The target is an amidohydrolase-related domain-containing protein from Austwickia sp., possibly a single domain of it.

Target sequence: MNGYVLNDRAVVNAYGLIEDKRFVVGTDWDSSHPTPADQAAFLEAHSWDTFALWHLAVDEGAAEETMARHQFAVGDFTRVHRSALVRCVERARAGQHHVLEEAAQELLHRLDTKAGIDLGK

Starting nanobody, numbered sequentially along the chain: QVQLVESGGGLVQAGGSLRLSCAASGSTSSLSSMGWYRQAPGKERELVAAIFISLGLTYYADSVKGRFTISRDNAKNTVYLQMNSLKPEDTAVYYCAALNLSVSKTYWGQGTQVTVSS

Modelled complex:
Amino acid sequence: MNGYVLNDRAVVNAYGLIEDKRFVVGTDWDSSHPTPADQAAFLEAHSWDTFALWHLAVDEGAAEETMARHQFAVGDFTRVHRSALVRCVERARAGQHHVLEEAAQELLHRLDTKAGIDLGK
Amino acid sequence: QVQLVESGGGLVQAGGSLRLSCAASGSTSSLSSMGWYRQAPGKERELVAAIFISLGLTYYADSVKGRFTISRDNAKNTVYLQMNSLKPEDTAVYYCAALNLSVSKTYWGQGTQVTVSS
Repeated sequence: MNGYVLNDRAVVNAYGLIEDKRFVVGTDWDSSHPTPADQAAFLEAHSWDTFALWHLAVDEGAAEETMARHQFAVGDFTRVHRSALVRCVERARAGQHHVLEEAAQELLHRLDTKAGIDLGK
Repeated sequence: QVQLVESGGGLVQAGGSLRLSCAASGSTSSLSSMGWYRQAPGKERELVAAIFISLGLTYYADSVKGRFTISRDNAKNTVYLQMNSLKPEDTAVYYCAALNLSVSKTYWGQGTQVTVSS
């Protein structure tokens, strides 16, 4: 039984990126997510703490300083992707991770509001 | 469904403090977050601070970190914004907002004017 723990700092970081309009809509997350090589390159230039800011969850069952420890990616290390947040909601819902689902839904709603996607009719 | 009433705005000298209040009424048990936005003339409305009710997290814009504090009185369904060390750049109409995630609806107050003079 894997326990994902919400990364509070990642939620706040993503919120700030969204408010600064550092996000993209209209991508396909399967095509857009960083590859293992992209992740390794990021870690050569940045700390594990900075890597963690791009992931909503910590898998406490995984070893420290591993990519597997950081789950529920929200973007590409430059911008938050709407498609990544949608994937986070879907994955959290399927795994019954209610806290993660709520966090991803808040971020997605804020992104959509900032982008003008869900303005009322 | 949800009504938001702001109070506490006014005129204050730079370096001073104000405390804004936002009382929520109606279907408040369904709210996922509440926050404060501000809009200065000729500028877009910007998020100042938010409280995530069930998550227990807070967000602050960089421009107000260390000076403003958002808090919530659970018993009164009221959210506060304590604004310290106020600057002329904080002059704006401040709006309370509340989000119901289940229906993706944001509710807005009518706003309260904050004016910071030098």

Every structure and outcome here comes from computational prediction, with nothing measured in the lab.

Round 1 makes two changes in the binder's CDR2: L to I at position 55 and Y to R at position 59. L55 rests against the target's E102 and A103, and Y59 against its Y15, G16 and E19. The prediction for target binding is a large loss relative to the starting design. The variant cannot be placed reliably on the target. Losing the flat ring at 59 may be costly, but the two changes cannot be judged separately.

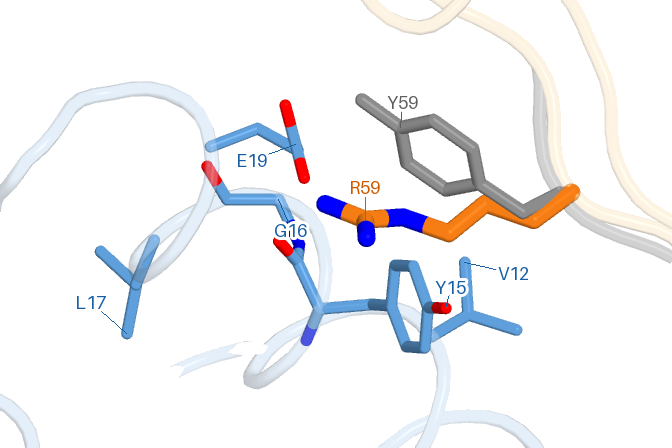
Y to R at position 59, overlaid on the earlier pose, with the old side chain gray, the new one orange and target residues including Y15, G16 and E19 blue. Each close-up shows one of several predicted models, with close polar atoms joined by dashes; the text follows the consensus of the predictions, so the two can differ.

Round 2 changes F to L at CDR2 position 52, where the ring contacts the target's Y15 and E106. This variant is predicted to bind more strongly and becomes the working design. Leucine keeps both partners, so the contacts alone do not explain the gain. A smaller hydrophobic side chain may simply fit better.

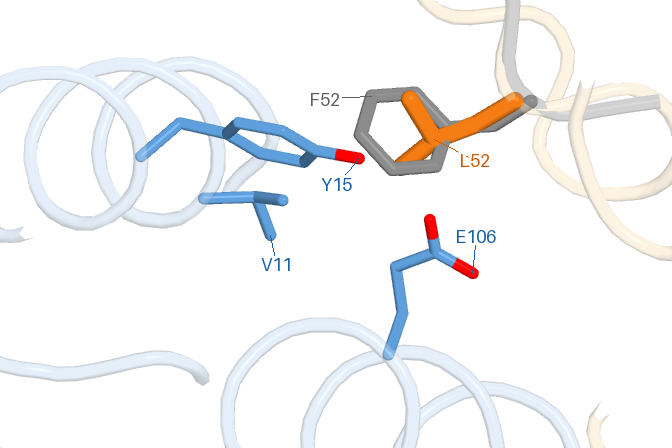
F to L at position 52, with target V11, Y15 and E106.

Round 3 changes L to D at position 52, replacing the leucine that meets target Y15 and E106. The computed verdict is strongly detrimental. No dependable binding pose emerges. Aspartate would put a negative charge beside E106 and offer little nonpolar surface to Y15, a likely double penalty.

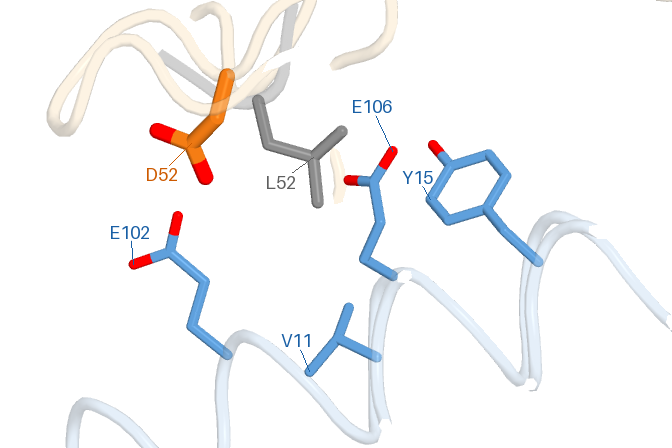
L to D at position 52, overlaid on the earlier pose, near target Y15, E102 and E106.

Round 4 changes L to I at CDR3 position 101, which lies against the target's Q105 and E106. Predicted binding is level with the working design, which stays as it is. Isoleucine keeps Q105 and trades E106 for H109, while the binder's E46 comes close to the like-charged target E19. Either hydrophobic shape seems to serve here.

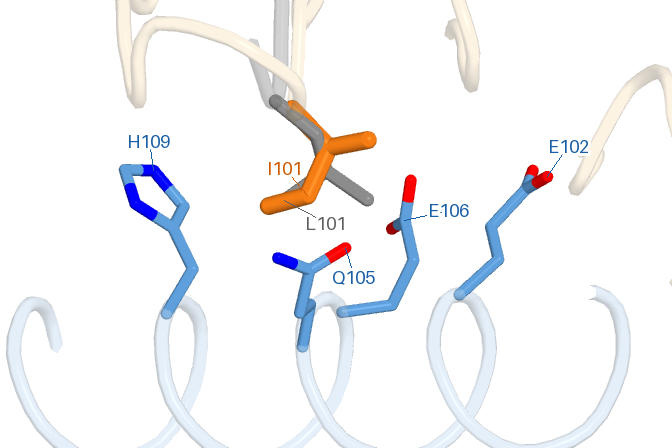
L to I at position 101, with target Q105, E106 and H109.

Round 5 changes S to E at CDR2 position 54, whose serine hydrogen-bonds to the target's E102. The variant is expected to bind far less strongly. The new glutamate touches E102 without the hydrogen bond, and repulsion between the two acids is the likely cause.

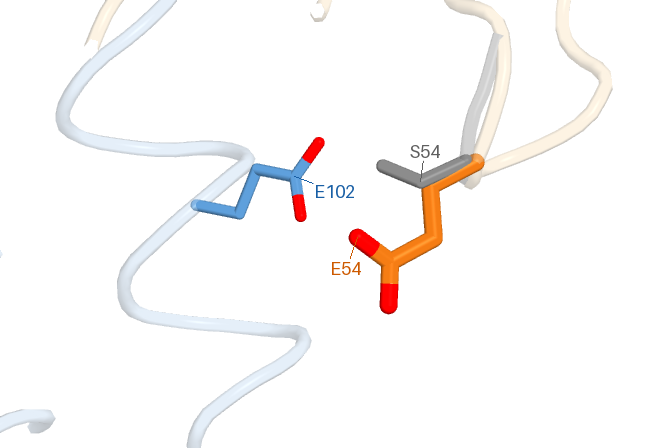
S to E at position 54, with target E102.

Round 6 combines S to V at CDR1 position 33 with L to F at position 55. S33 hydrogen-bonds to the target's E106 and R110, and L55 contacts its E102 and A103. The pair is predicted to be very harmful. The binder's placement becomes uncertain. Valine cannot make the serine's side-chain hydrogen bonds and phenylalanine may crowd the target helix, but either change could be responsible.

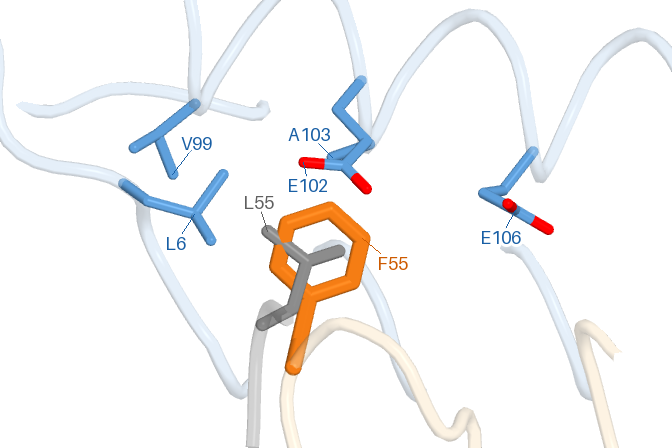
L to F at position 55, with target L6, V99, E102 and A103.

Round 7 changes S to N at position 33, again replacing the serine bonded to target E106 and R110. Modelled binding is about equal, and the change is not kept. Asparagine bonds to E106 and target Y15, while the binder's T106 loses its bond to target H109. A compact polar residue that still reaches E106 appears sufficient.

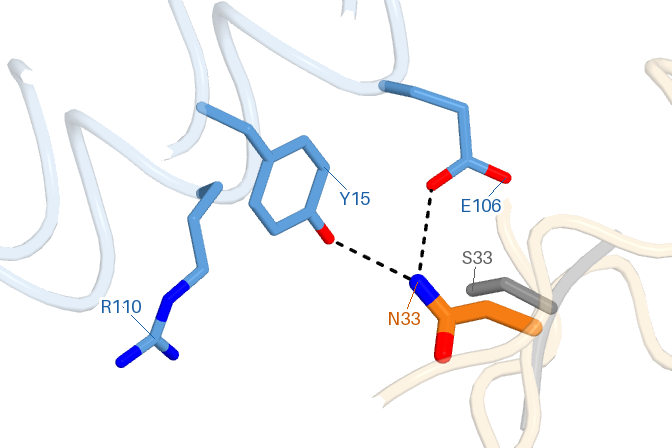
S to N at position 33, with target Y15, E106 and R110.

Round 8 pairs S to Y at position 33 with L to T at position 55. The old serine bonds to target E106 and R110, and the leucine leans on E102 and A103. Binding is expected to be much weaker. There is no trustworthy pose to inspect. Tyrosine may be too large, or threonine too short and polar, and this pairing cannot tell us which.

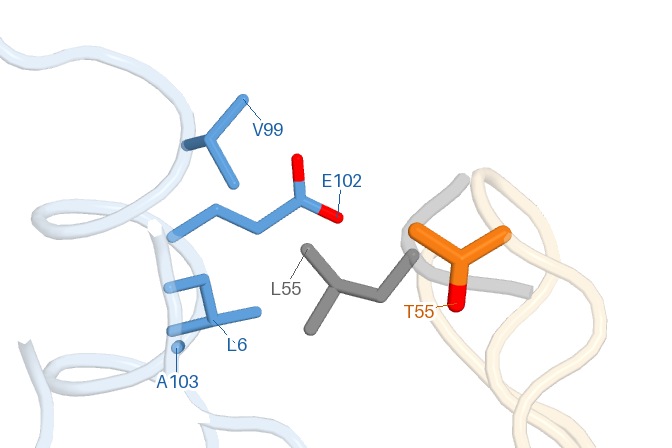
L to T at position 55, overlaid on the earlier pose, near target L6, V99, E102 and A103.

Round 9 changes S to N at CDR3 position 104, which only grazes the target's H109, D118 and G120. The computed effect is negligible, so serine stays. Asparagine adds a hydrogen bond to H109 and a contact with target L119. New contacts at an interface's edge often gain little, perhaps because water serves those groups just as well.

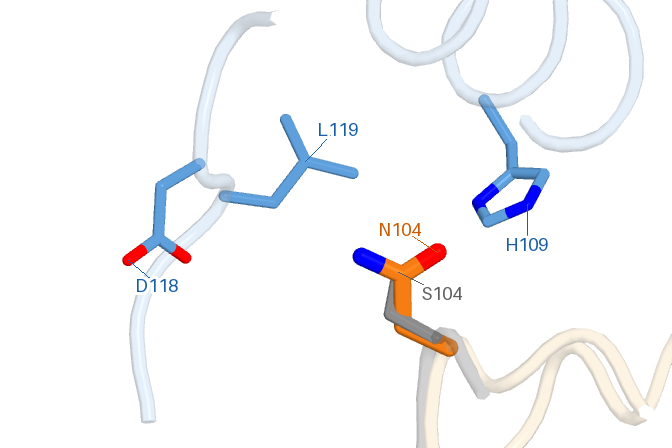
S to N at position 104, with target H109, D118 and L119.

Round 10 changes S to Y at CDR1 position 32, which hydrogen-bonds to the target's E106. The result is a large predicted loss. The ring lies against target E102 and E106, but the hydrogen bond is gone. The binder's S54 also loses its bond to E102, its L55 leaves target A103 and picks up L6, and its L101 gains E102. The bulk seems to disturb several neighbors at once.

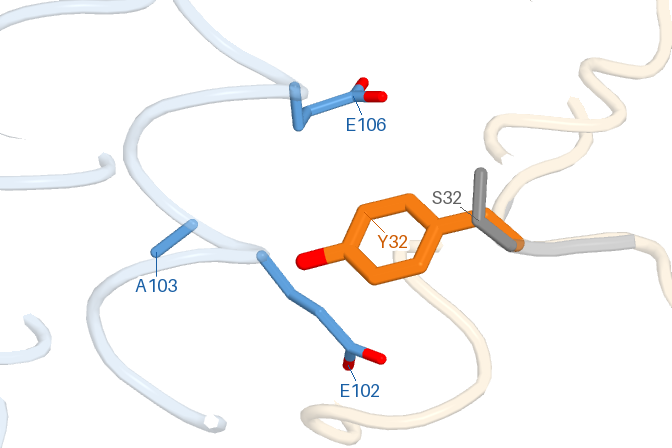
S to Y at position 32, with target E102, A103 and E106.

Round 11 changes L to I at CDR2 position 57, which sits on the target's D8 and V11. The variant is predicted to bind more strongly and is the new working design. Isoleucine keeps both contacts, while the binder's L55 gains target V99 and its L47 stops packing against target E19. The different branching may settle the loop more snugly against the hydrophobic patch.

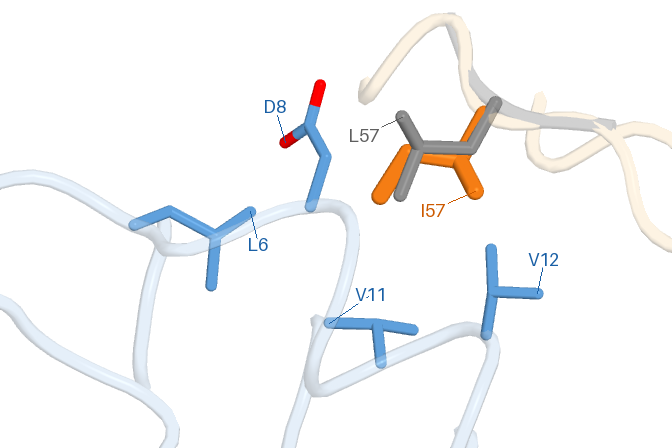
L to I at position 57, with target L6, D8, V11 and V12.

Round 12 changes T to Q at the binder's CDR3 position 106, which hydrogen-bonds to the target's H109. The prediction rates this as inconsequential, and threonine remains. Glutamine bonds to both H109 and target R110. The cost of ordering a longer, flexible side chain may cancel the extra bond.

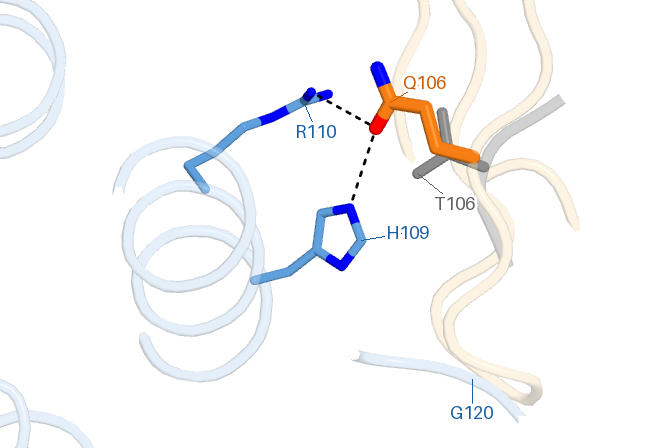
T to Q at position 106, with target H109 and R110.

Round 13 combines S to R at position 54 with T to D at position 106. The old residues hydrogen-bond to the target's E102 and H109, respectively. Predicted binding improves, and both changes enter the working design. R54 lies along E102 and forms a salt bridge with it, while D106 keeps the H109 bond and forms a salt bridge with target R110. The binder's L47 regains its packing on target E19 but loses a backbone hydrogen bond to it. Complementary charge is the likely benefit, though neither change is tested alone.

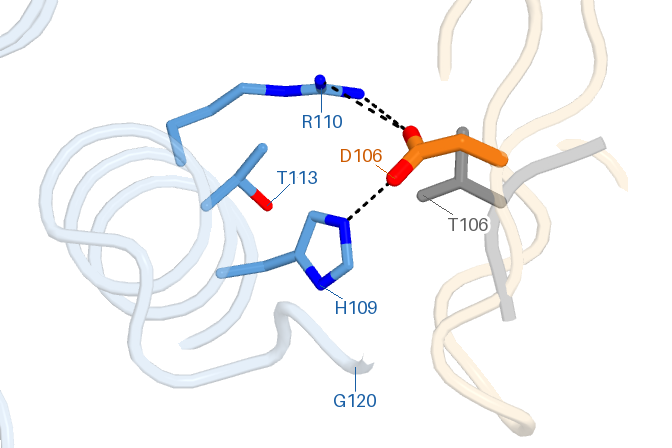
T to D at position 106, with target H109, R110 and T113.

Round 14 changes L to Y at position 52, the leucine touching target Y15 and E106. This variant is predicted to bind far less strongly. Tyrosine contacts the same pair, and the binder's R54 loses its packing on target E102. Since leucine also outdoes phenylalanine in the predictions, a still larger ring may overfill the site.

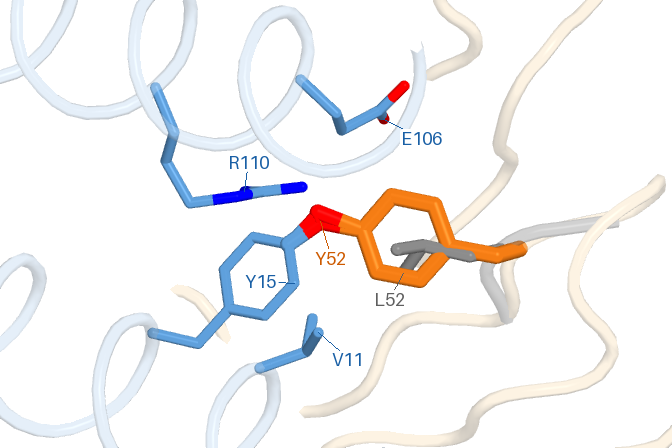
L to Y at position 52, with target Y15, E106 and R110.

Round 15 changes L to Q at position 52, again beside target Y15 and E106. The computed verdict is neutral, and leucine is retained. Glutamine hydrogen-bonds to Y15 and rests on E106, and the binder's L47 recovers its backbone bond to target E19. R54 loses its packing here too, so that loss alone is unlikely to explain the tyrosine result. Moderate size and lack of charge seem to matter more than strict hydrophobicity.

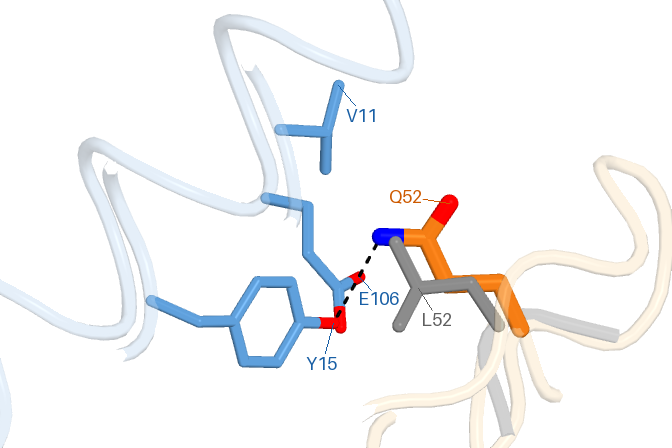
L to Q at position 52, with target V11, Y15 and E106.

Round 16 changes L to P at position 52, removing the leucine from its place against target Y15 and E106. Modelled binding falls far below that of the working design. Proline keeps only E106, and although the binder's L99 gains a contact with E106, its S32 loses the hydrogen bond there. Proline is probably too short to reach Y15 and may distort the backbone.

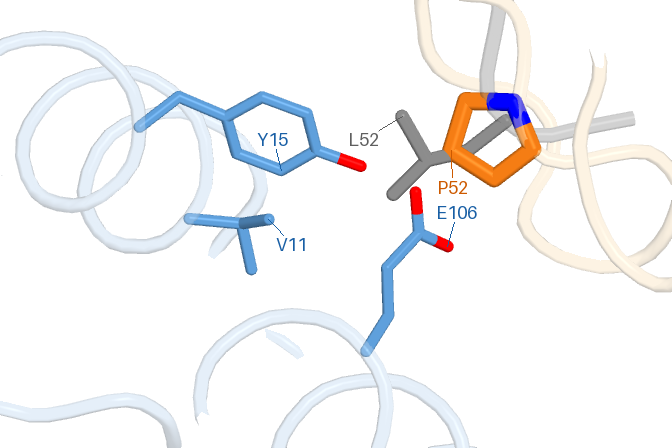
L to P at position 52, with target V11, Y15 and E106.

The best design overall comes from round 13 and carries L52, R54, I57 and D106. It is predicted to bind far better than the starting nanobody, and its interface is modelled with confidence.

Final sequence: QVQLVESGGGLVQAGGSLRLSCAASGSTSSLSSMGWYRQAPGKERELVAAILIRLGITYYADSVKGRFTISRDNAKNTVYLQMNSLKPEDTAVYYCAALNLSVSKDYWGQGTQVTVSS

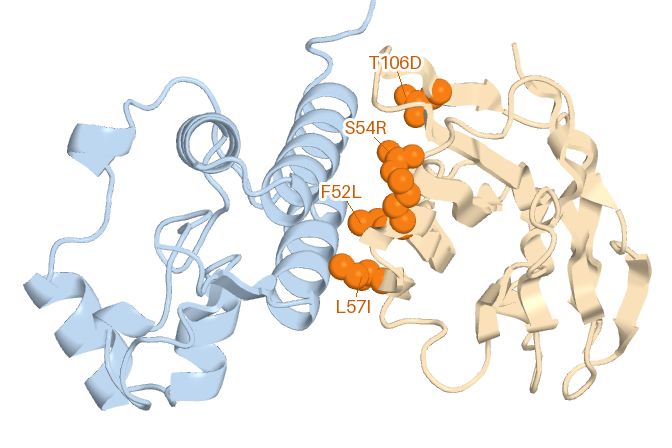
The final complex, with the target pale blue, the binder pale orange and the side chains that differ from the start as orange spheres.

The predictions favor a binder that fits closely against this target's helices and matches their charges. At binder position 52, facing target Y15 and E106, they prefer a medium-sized, uncharged side chain, with leucine and glutamine about equal. Isoleucine suits position 57, over target D8 and V11. Small polar residues at 32 and 33 supply hydrogen bonds to target E106. A positive residue at 54 opposite target E102 and a negative one at 106 opposite target R110 are favored as a pair.

The binder's L55 covers target L6, V99 and A103, and its Y59 covers target Y15 and G16. Both look prudent to keep, although they are only ever changed in combinations. In CDR3, L99 and L101 lie along the helix around target H109, with isoleucine also tolerated at 101. The framework contributes too, though it is untested: Y37 bonds to target R110, E44 pairs with target K21, and L47 rests on target Y15 and E19.

The predictions argue against acids at binder positions 52 and 54, tyrosine at 32 or 52, and proline at 52. They also give no clear reward for extra neutral hydrogen bonds at 104 or 106, so a new contact is not by itself a reason to expect stronger binding.